Biochemist: The target is the Complex 1 LYR protein domain-containing protein.

Target sequence: MAGNKSQVLSLYRQFLRNASKFEDYNFRNYFLRKSRDEFKKHKDVSDPAEIANFIKSARQDLLVLKRQAEISQMYHFDKLVVEKLDRHHRT

Starting binder: MSEEEELRELAEREYRKLMKFAVEDLEMFAEDVKIAREKGDKEWEEVYKEVLRLFKRREMRLLRKLARIAGIEEEVAEELREFRESIDEVLQ

Structural biologist: Every structure and binding effect discussed here is a computed prediction, and nothing has been measured.

Biochemist: The first trial is E14->F in the binder's first helix. What happens?

Structural biologist: E14 only grazes target Y25, yet the substitution is predicted to destabilize the complex greatly. The variant cannot be placed reliably on the target, and such a light contact does not explain the loss. The starting design remains the incumbent.

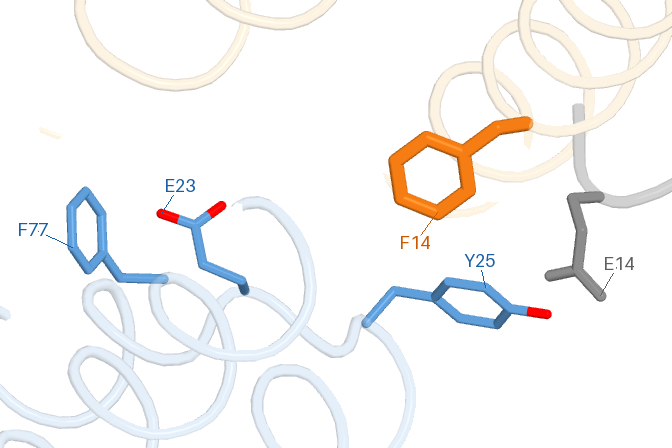
E14->F is shown with the old side chain in gray, the new one in orange, and target E23, Y25 and F77 in blue. Throughout, dashed lines are the polar contacts of just the one model drawn; the discussion ignores those that don't recur across predictions.

Biochemist: What about E3->K, K17->L, E43->A and E59->Q?

Structural biologist: E3 has no steady partner, K17 hydrogen-bonds to target Y25, and E43 and E59 form salt bridges with target K5 and R28, respectively. Predicted affinity decreases, so the set is dropped. No dependable arrangement emerges, perhaps because two acids facing a basic surface disappear together.

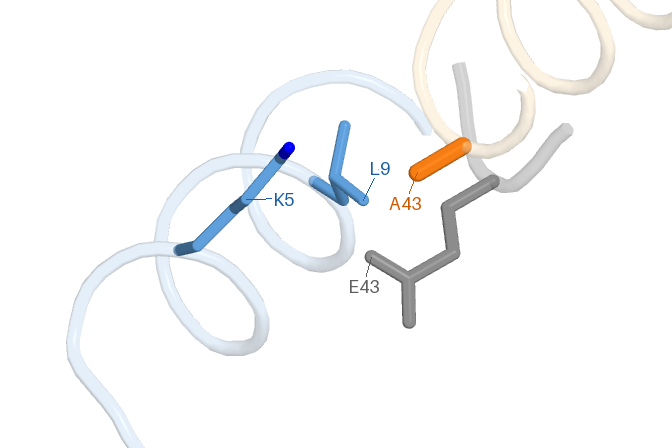
E43->A is shown with target K5 and L9.

Biochemist: And R58->K with E59->Y, in the second helix?

Structural biologist: R58 hydrogen-bonds to the backbone of target S20, pairs with target E23 and lies against target R28, the salt-bridge partner of E59. The pair is computed to be strongly unfavorable and is discarded. The binder's placement becomes uncertain, and neither substitution can be blamed alone.

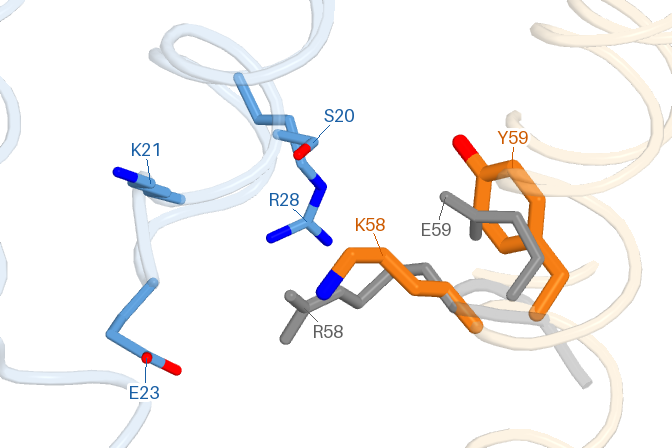
R58->K and E59->Y appear with target S20, K21, E23 and R28.

Biochemist: How do K17->M, W44->Y, Y48->M and E59->Y fare?

Structural biologist: On the target, K17 meets Y25, W44 covers V8, L9, Y12 and K43, Y48 touches Y12, and E59 pairs with R28. The set is predicted to be harmless, without displacing the incumbent. M17 keeps target Y25, Y44 meets target F39 and K43, M48 spans target Y12 and L16, and Y59 hydrogen-bonds to target R28. Gains and losses may cancel.

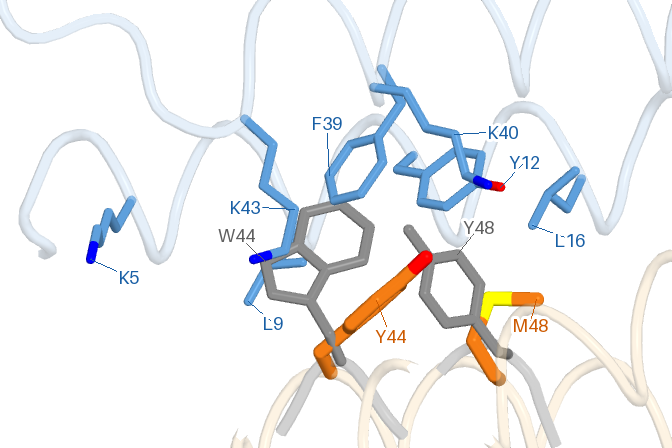
W44->Y and Y48->M appear with target K5, L9, Y12, L16, F39, K40 and K43.

Biochemist: What does R58->L do alone?

Structural biologist: It removes the arginine that contacts target S20, E23 and R28. The modelled interface improves, making this the incumbent. The binder shifts, L58 rests against target S20 and R28, and binder L62 reaches target Y25 as K17 leaves it. Leucine probably suits the hydrocarbon stem of target R28 without placing a second positive charge beside it.

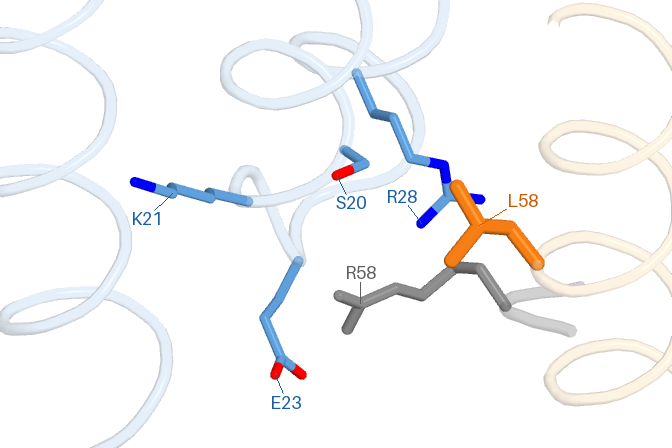
R58->L is shown with target S20, K21, E23 and R28.

Biochemist: What about I35->E with L54->I?

Structural biologist: I35 has no regular contact, while L54 touches target L16 and S20. Predicted affinity increases, and both are carried forward. E35 forms a salt bridge with target K40, I54 keeps target L16, and contacts appear elsewhere with target L80, V82 and E83. The added charge pair may help, but its share is not isolated.

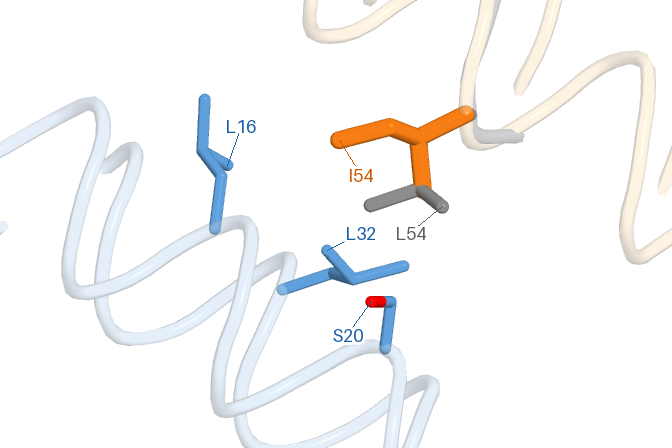
L54->I is shown with target L16, S20 and L32.

Biochemist: And D25->E, V47->Q, L62->Y and I69->L?

Structural biologist: D25 pairs with target R33, and V47 nestles among target L9, Y12 and R13. L62 touches target Y25, L80 and E83, and I69 meets target V82 and D86. The modelled interface deteriorates sharply, so none is kept. No trustworthy placement remains; polar glutamine in a largely nonpolar spot is one possible cause.

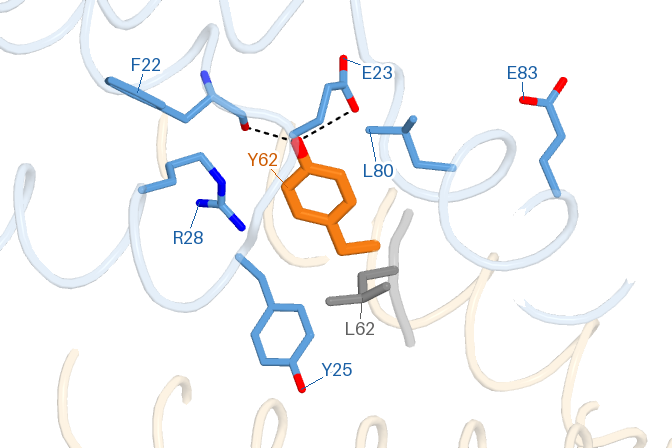
L62->Y appears with target F22, E23, Y25, R28, L80 and E83.

Biochemist: What follows from L7->G, L10->K, E43->H and I69->V?

Structural biologist: L7 touches target L85, L10 and I69 share target V82, and E43 pairs with target K5. The set is predicted to be harmful and is dropped. The binder shifts, G7 and V69 lose contact, and K10 and H43 merely brush target L80 and L9. Binder D41 also loses its salt bridges, so both packing and charge pairing probably suffer.

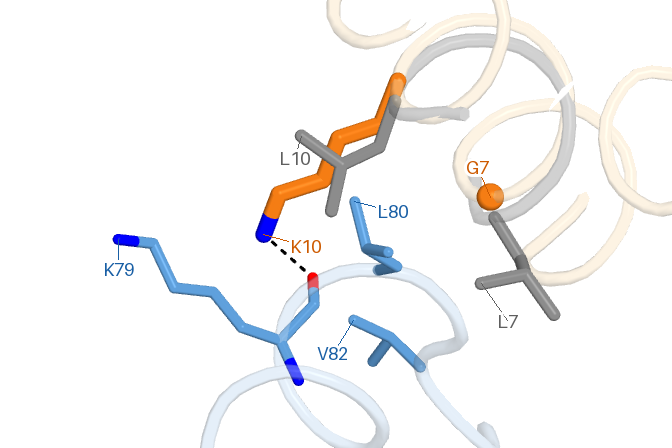
L10->K and L7->G appear with target K79, L80 and V82, with the old binder laid onto the new pose.

Biochemist: How about M28->Y with W44->E?

Structural biologist: M28 lies against target R33 and R36, and W44 against target V8, L9, Y12 and K43. Predicted affinity decreases steeply, and the incumbent stands. The new contacts cannot be read reliably. Glutamate is plausibly a poor cover for that nonpolar patch, though Y28 may contribute.

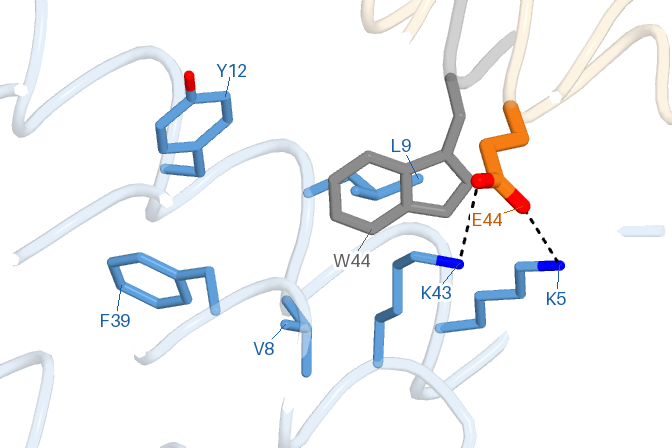
W44->E is shown with target K5, V8, L9, Y12, F39 and K43.

Biochemist: And the trial with E35->I, Y48->L, L58->R and I72->R?

Structural biologist: E35 pairs with target K40, Y48 touches target Y12, L58 meets target S20 and R28, and I72 has no steady partner. The set is computed to be unfavorable and is not kept. In a shifted pose, R58 regains target E23, but I35 loses the salt bridge and L48 only skims target Y12 and L16. Undoing two accepted substitutions probably contributes.

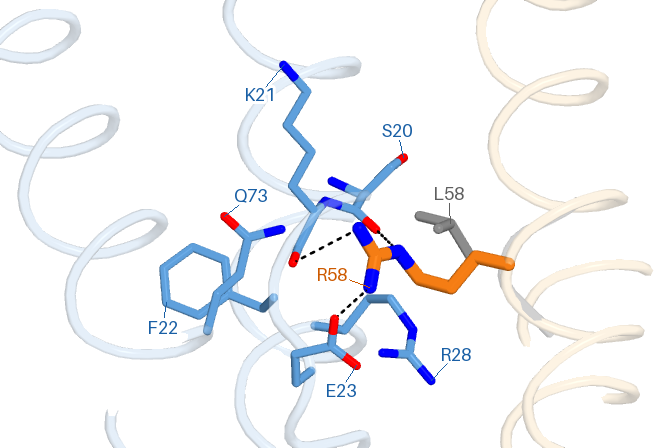
L58->R appears with target S20, K21, F22, E23, R28 and Q73, with the old binder laid onto the new pose.

Biochemist: What about L10->E, L18->I, W44->Y and L58->H?

Structural biologist: On the target, L10 touches V82, L18 touches Y25, W44 covers the patch around L9, and L58 meets S20 and R28. Predicted affinity is about unchanged, so the incumbent stays. E10 loses contact, I18 keeps its partner, and Y44 meets target K5, L9 and K43. H58 adds a hydrogen bond to the backbone of target S20, perhaps offsetting lost packing.

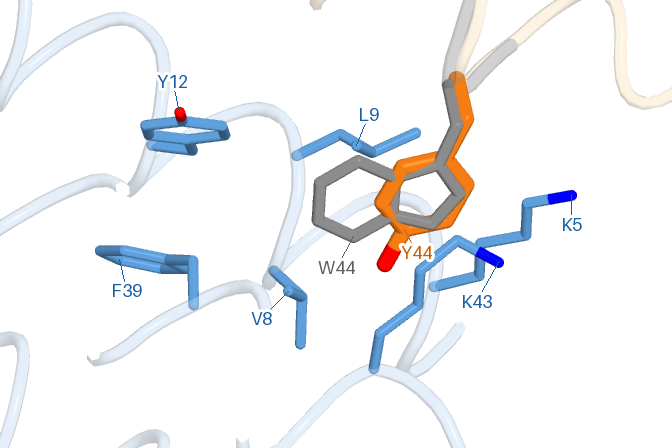
W44->Y is shown with target K5, V8, L9, Y12, F39 and K43.

Biochemist: How do M28->Y and L66->Y fare?

Structural biologist: M28 touches target R33 and R36, and L66 touches target V82. The pair is predicted to destabilize the complex and is discarded. Y28 keeps both arginines and Y66 hydrogen-bonds to target E23, but the binder shifts. Its L7 and L10 leave target L85 and V82, which may outweigh the gains.

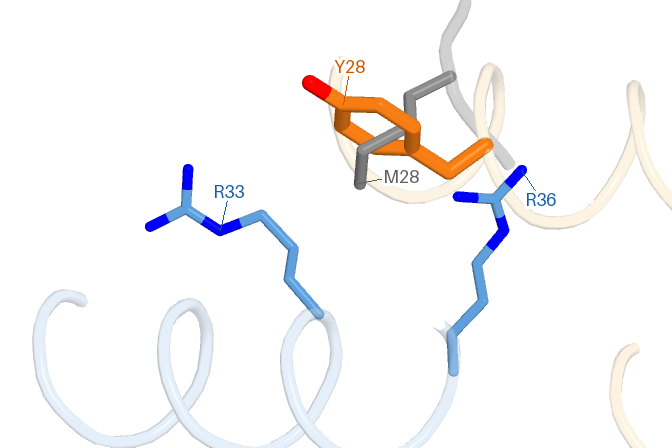
M28->Y is shown with target R33 and R36.

Biochemist: And L18->I, L62->V, R64->K and R84->E?

Structural biologist: L18 and L62 touch target Y25, with L62 also reaching target L80 and E83; neither arginine has a steady contact. The set is predicted to be helpful and joins the incumbent. I18 and V62 touch only target Y25, while K64 and E84 remain unpartnered, so the contacts do not explain the gain.

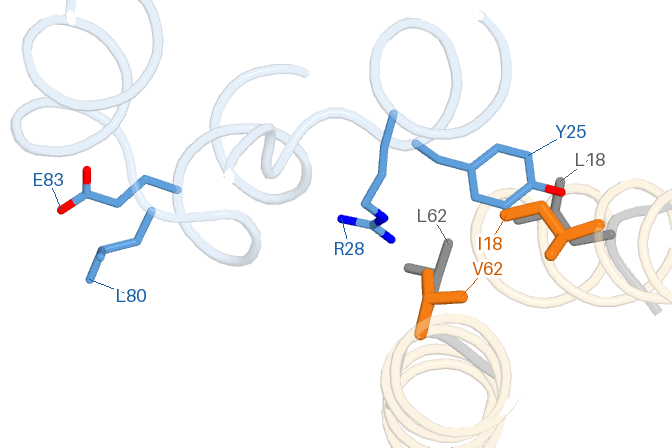
L62->V and L18->I appear with target Y25, R28, L80 and E83.

Biochemist: What does W44->Y do alongside L58->Y?

Structural biologist: W44 now covers target V8, L9, Y12, F39 and K43, and L58 touches target R28. The modelled interface deteriorates, so both are dropped. Y44 loses target V8, Y12 and F39 while gaining K5, and Y58 hydrogen-bonds to the backbone of target S20. Since Y44 is tolerated in other combinations, the bulk of Y58 is a suspect, though unproven.

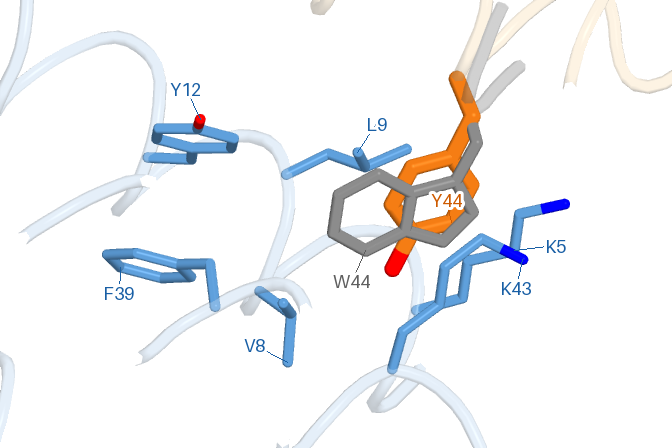
W44->Y appears with target K5, V8, L9, Y12, F39 and K43.

Biochemist: What about D41->Q with I54->M?

Structural biologist: D41, in the loop between the first two helices, pairs with target K5 and K43, and I54 touches target L16. Predicted affinity decreases, leaving the incumbent in place. Q41 offers only a hydrogen bond to target K43, while M54 adds contact with target S20. Losing the negative charge between two lysines is a likely cost.

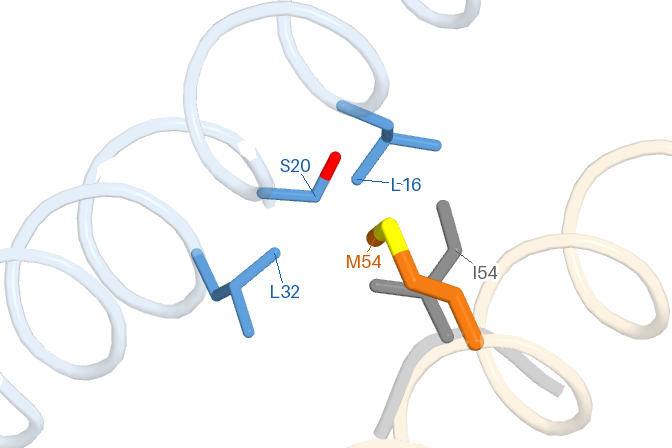
I54->M is shown with target L16, S20 and L32.

Biochemist: And E6->R, F21->P, F29->L and V51->D?

Structural biologist: E6 and F21 have no steady partners at this stage, F29 touches target R36, and V51 touches target Y12 and L16. The set is predicted to stabilize the complex and is carried forward. R6 and P21 remain unpartnered, and L29 keeps its contact. D51 retains its packing, hydrogen-bonds to target Y12 and pairs with target R36, while a shift costs binder D32 and E35 a salt bridge each. Satisfying those polar target groups may explain the gain, although D51 is not tested alone.

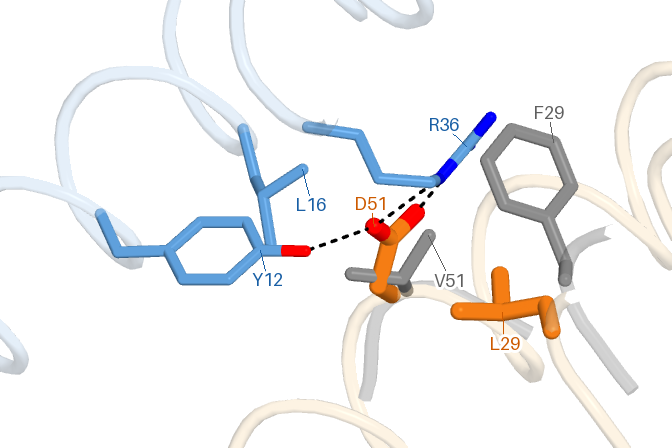
V51->D and F29->L appear with target Y12, L16 and R36.

Biochemist: How do R13->E, V23->M, D51->H and E59->G fare?

Structural biologist: Binder R13 and V23 lack regular contacts, D51 engages target Y12, L16 and R36, and E59 now hydrogen-bonds to target Y25 and N29. The set is computed to be roughly neutral and is not adopted. E13, M23 and G59 have no steady partners, but H51 keeps the hydrogen bond to target Y12 and lies against target L16, L32 and R36. The binder shifts and its D32 and E35 regain their salt bridges, possibly compensating.

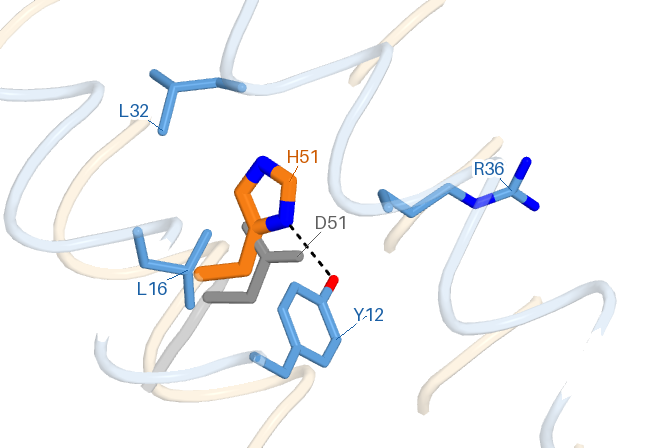
D51->H is shown with target Y12, L16, L32 and R36.

Biochemist: What about D32->L with E50->N?

Structural biologist: D32 pairs with target K40, and E50 with target R13. The pair is predicted to be very harmful and is rejected. The binder has no reliable position, plausibly because two charge anchors vanish at once.

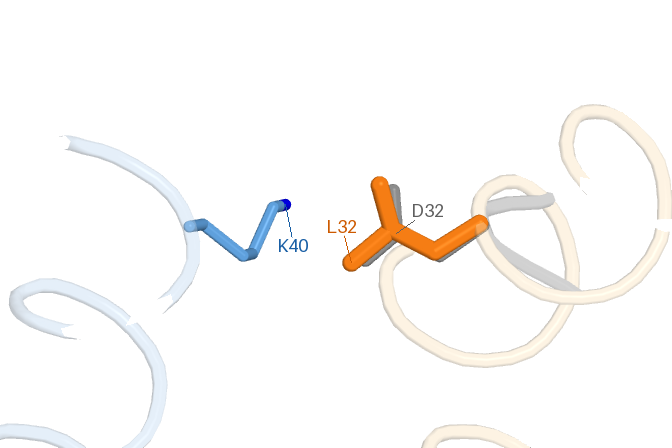
D32->L appears with target K40, with the variant laid onto the earlier design's pose.

Biochemist: Which design is best overall?

Structural biologist: It is the incumbent carrying E6->R, L18->I, F21->P, F29->L, I35->E, V51->D, L54->I, R58->L, L62->V, R64->K and R84->E. Its interface is modelled with confidence, and predicted affinity increases greatly over the start.

Final binder: MSEEERLRELAEREYRKIMKPAVEDLEMLAEDVKEAREKGDKEWEEVYKEDLRIFKRLEMRVLKKLARIAGIEEEVAEELREFEESIDEVLQ

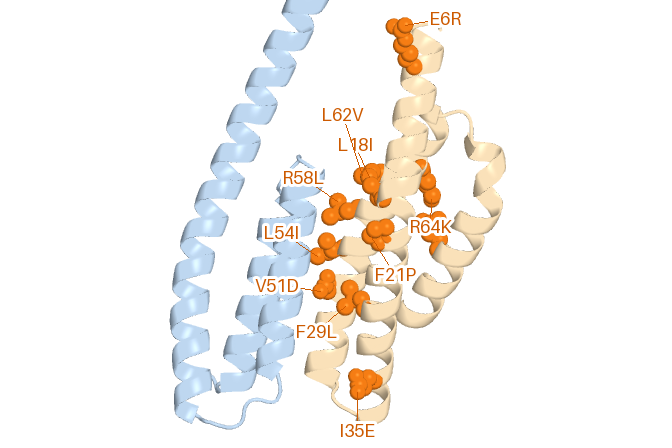
The final complex shows the target in pale blue and the binder in pale orange, with side chains that differ from the start as orange spheres.

Biochemist: So what does this target want from a binder?

Structural biologist: The predictions favor acids facing its basic surface. Binder D25 pairs with target R33, D32 with K40, D41 and E43 with K5, and E50 with R13. At binder position 51, aspartate pairs with target R36 and hydrogen-bonds to target Y12, though histidine is tolerated in one combination.

They also favor nonpolar packing among those charges: aromatic W44 and Y48 with small V47 around target Y12, F55 against target N29 and L32, and branched I18 and V62 against target Y25. Binder position 58 appears to suit a neutral, moderately sized side chain, and leucine there is the only gain traced to a single substitution.

The predictions argue against phenylalanine at binder position 14 and a positive charge at 58. They also disfavor stripping several interface acids or placing glutamate at 44 or glutamine at 47, although those warnings rest on combined substitutions.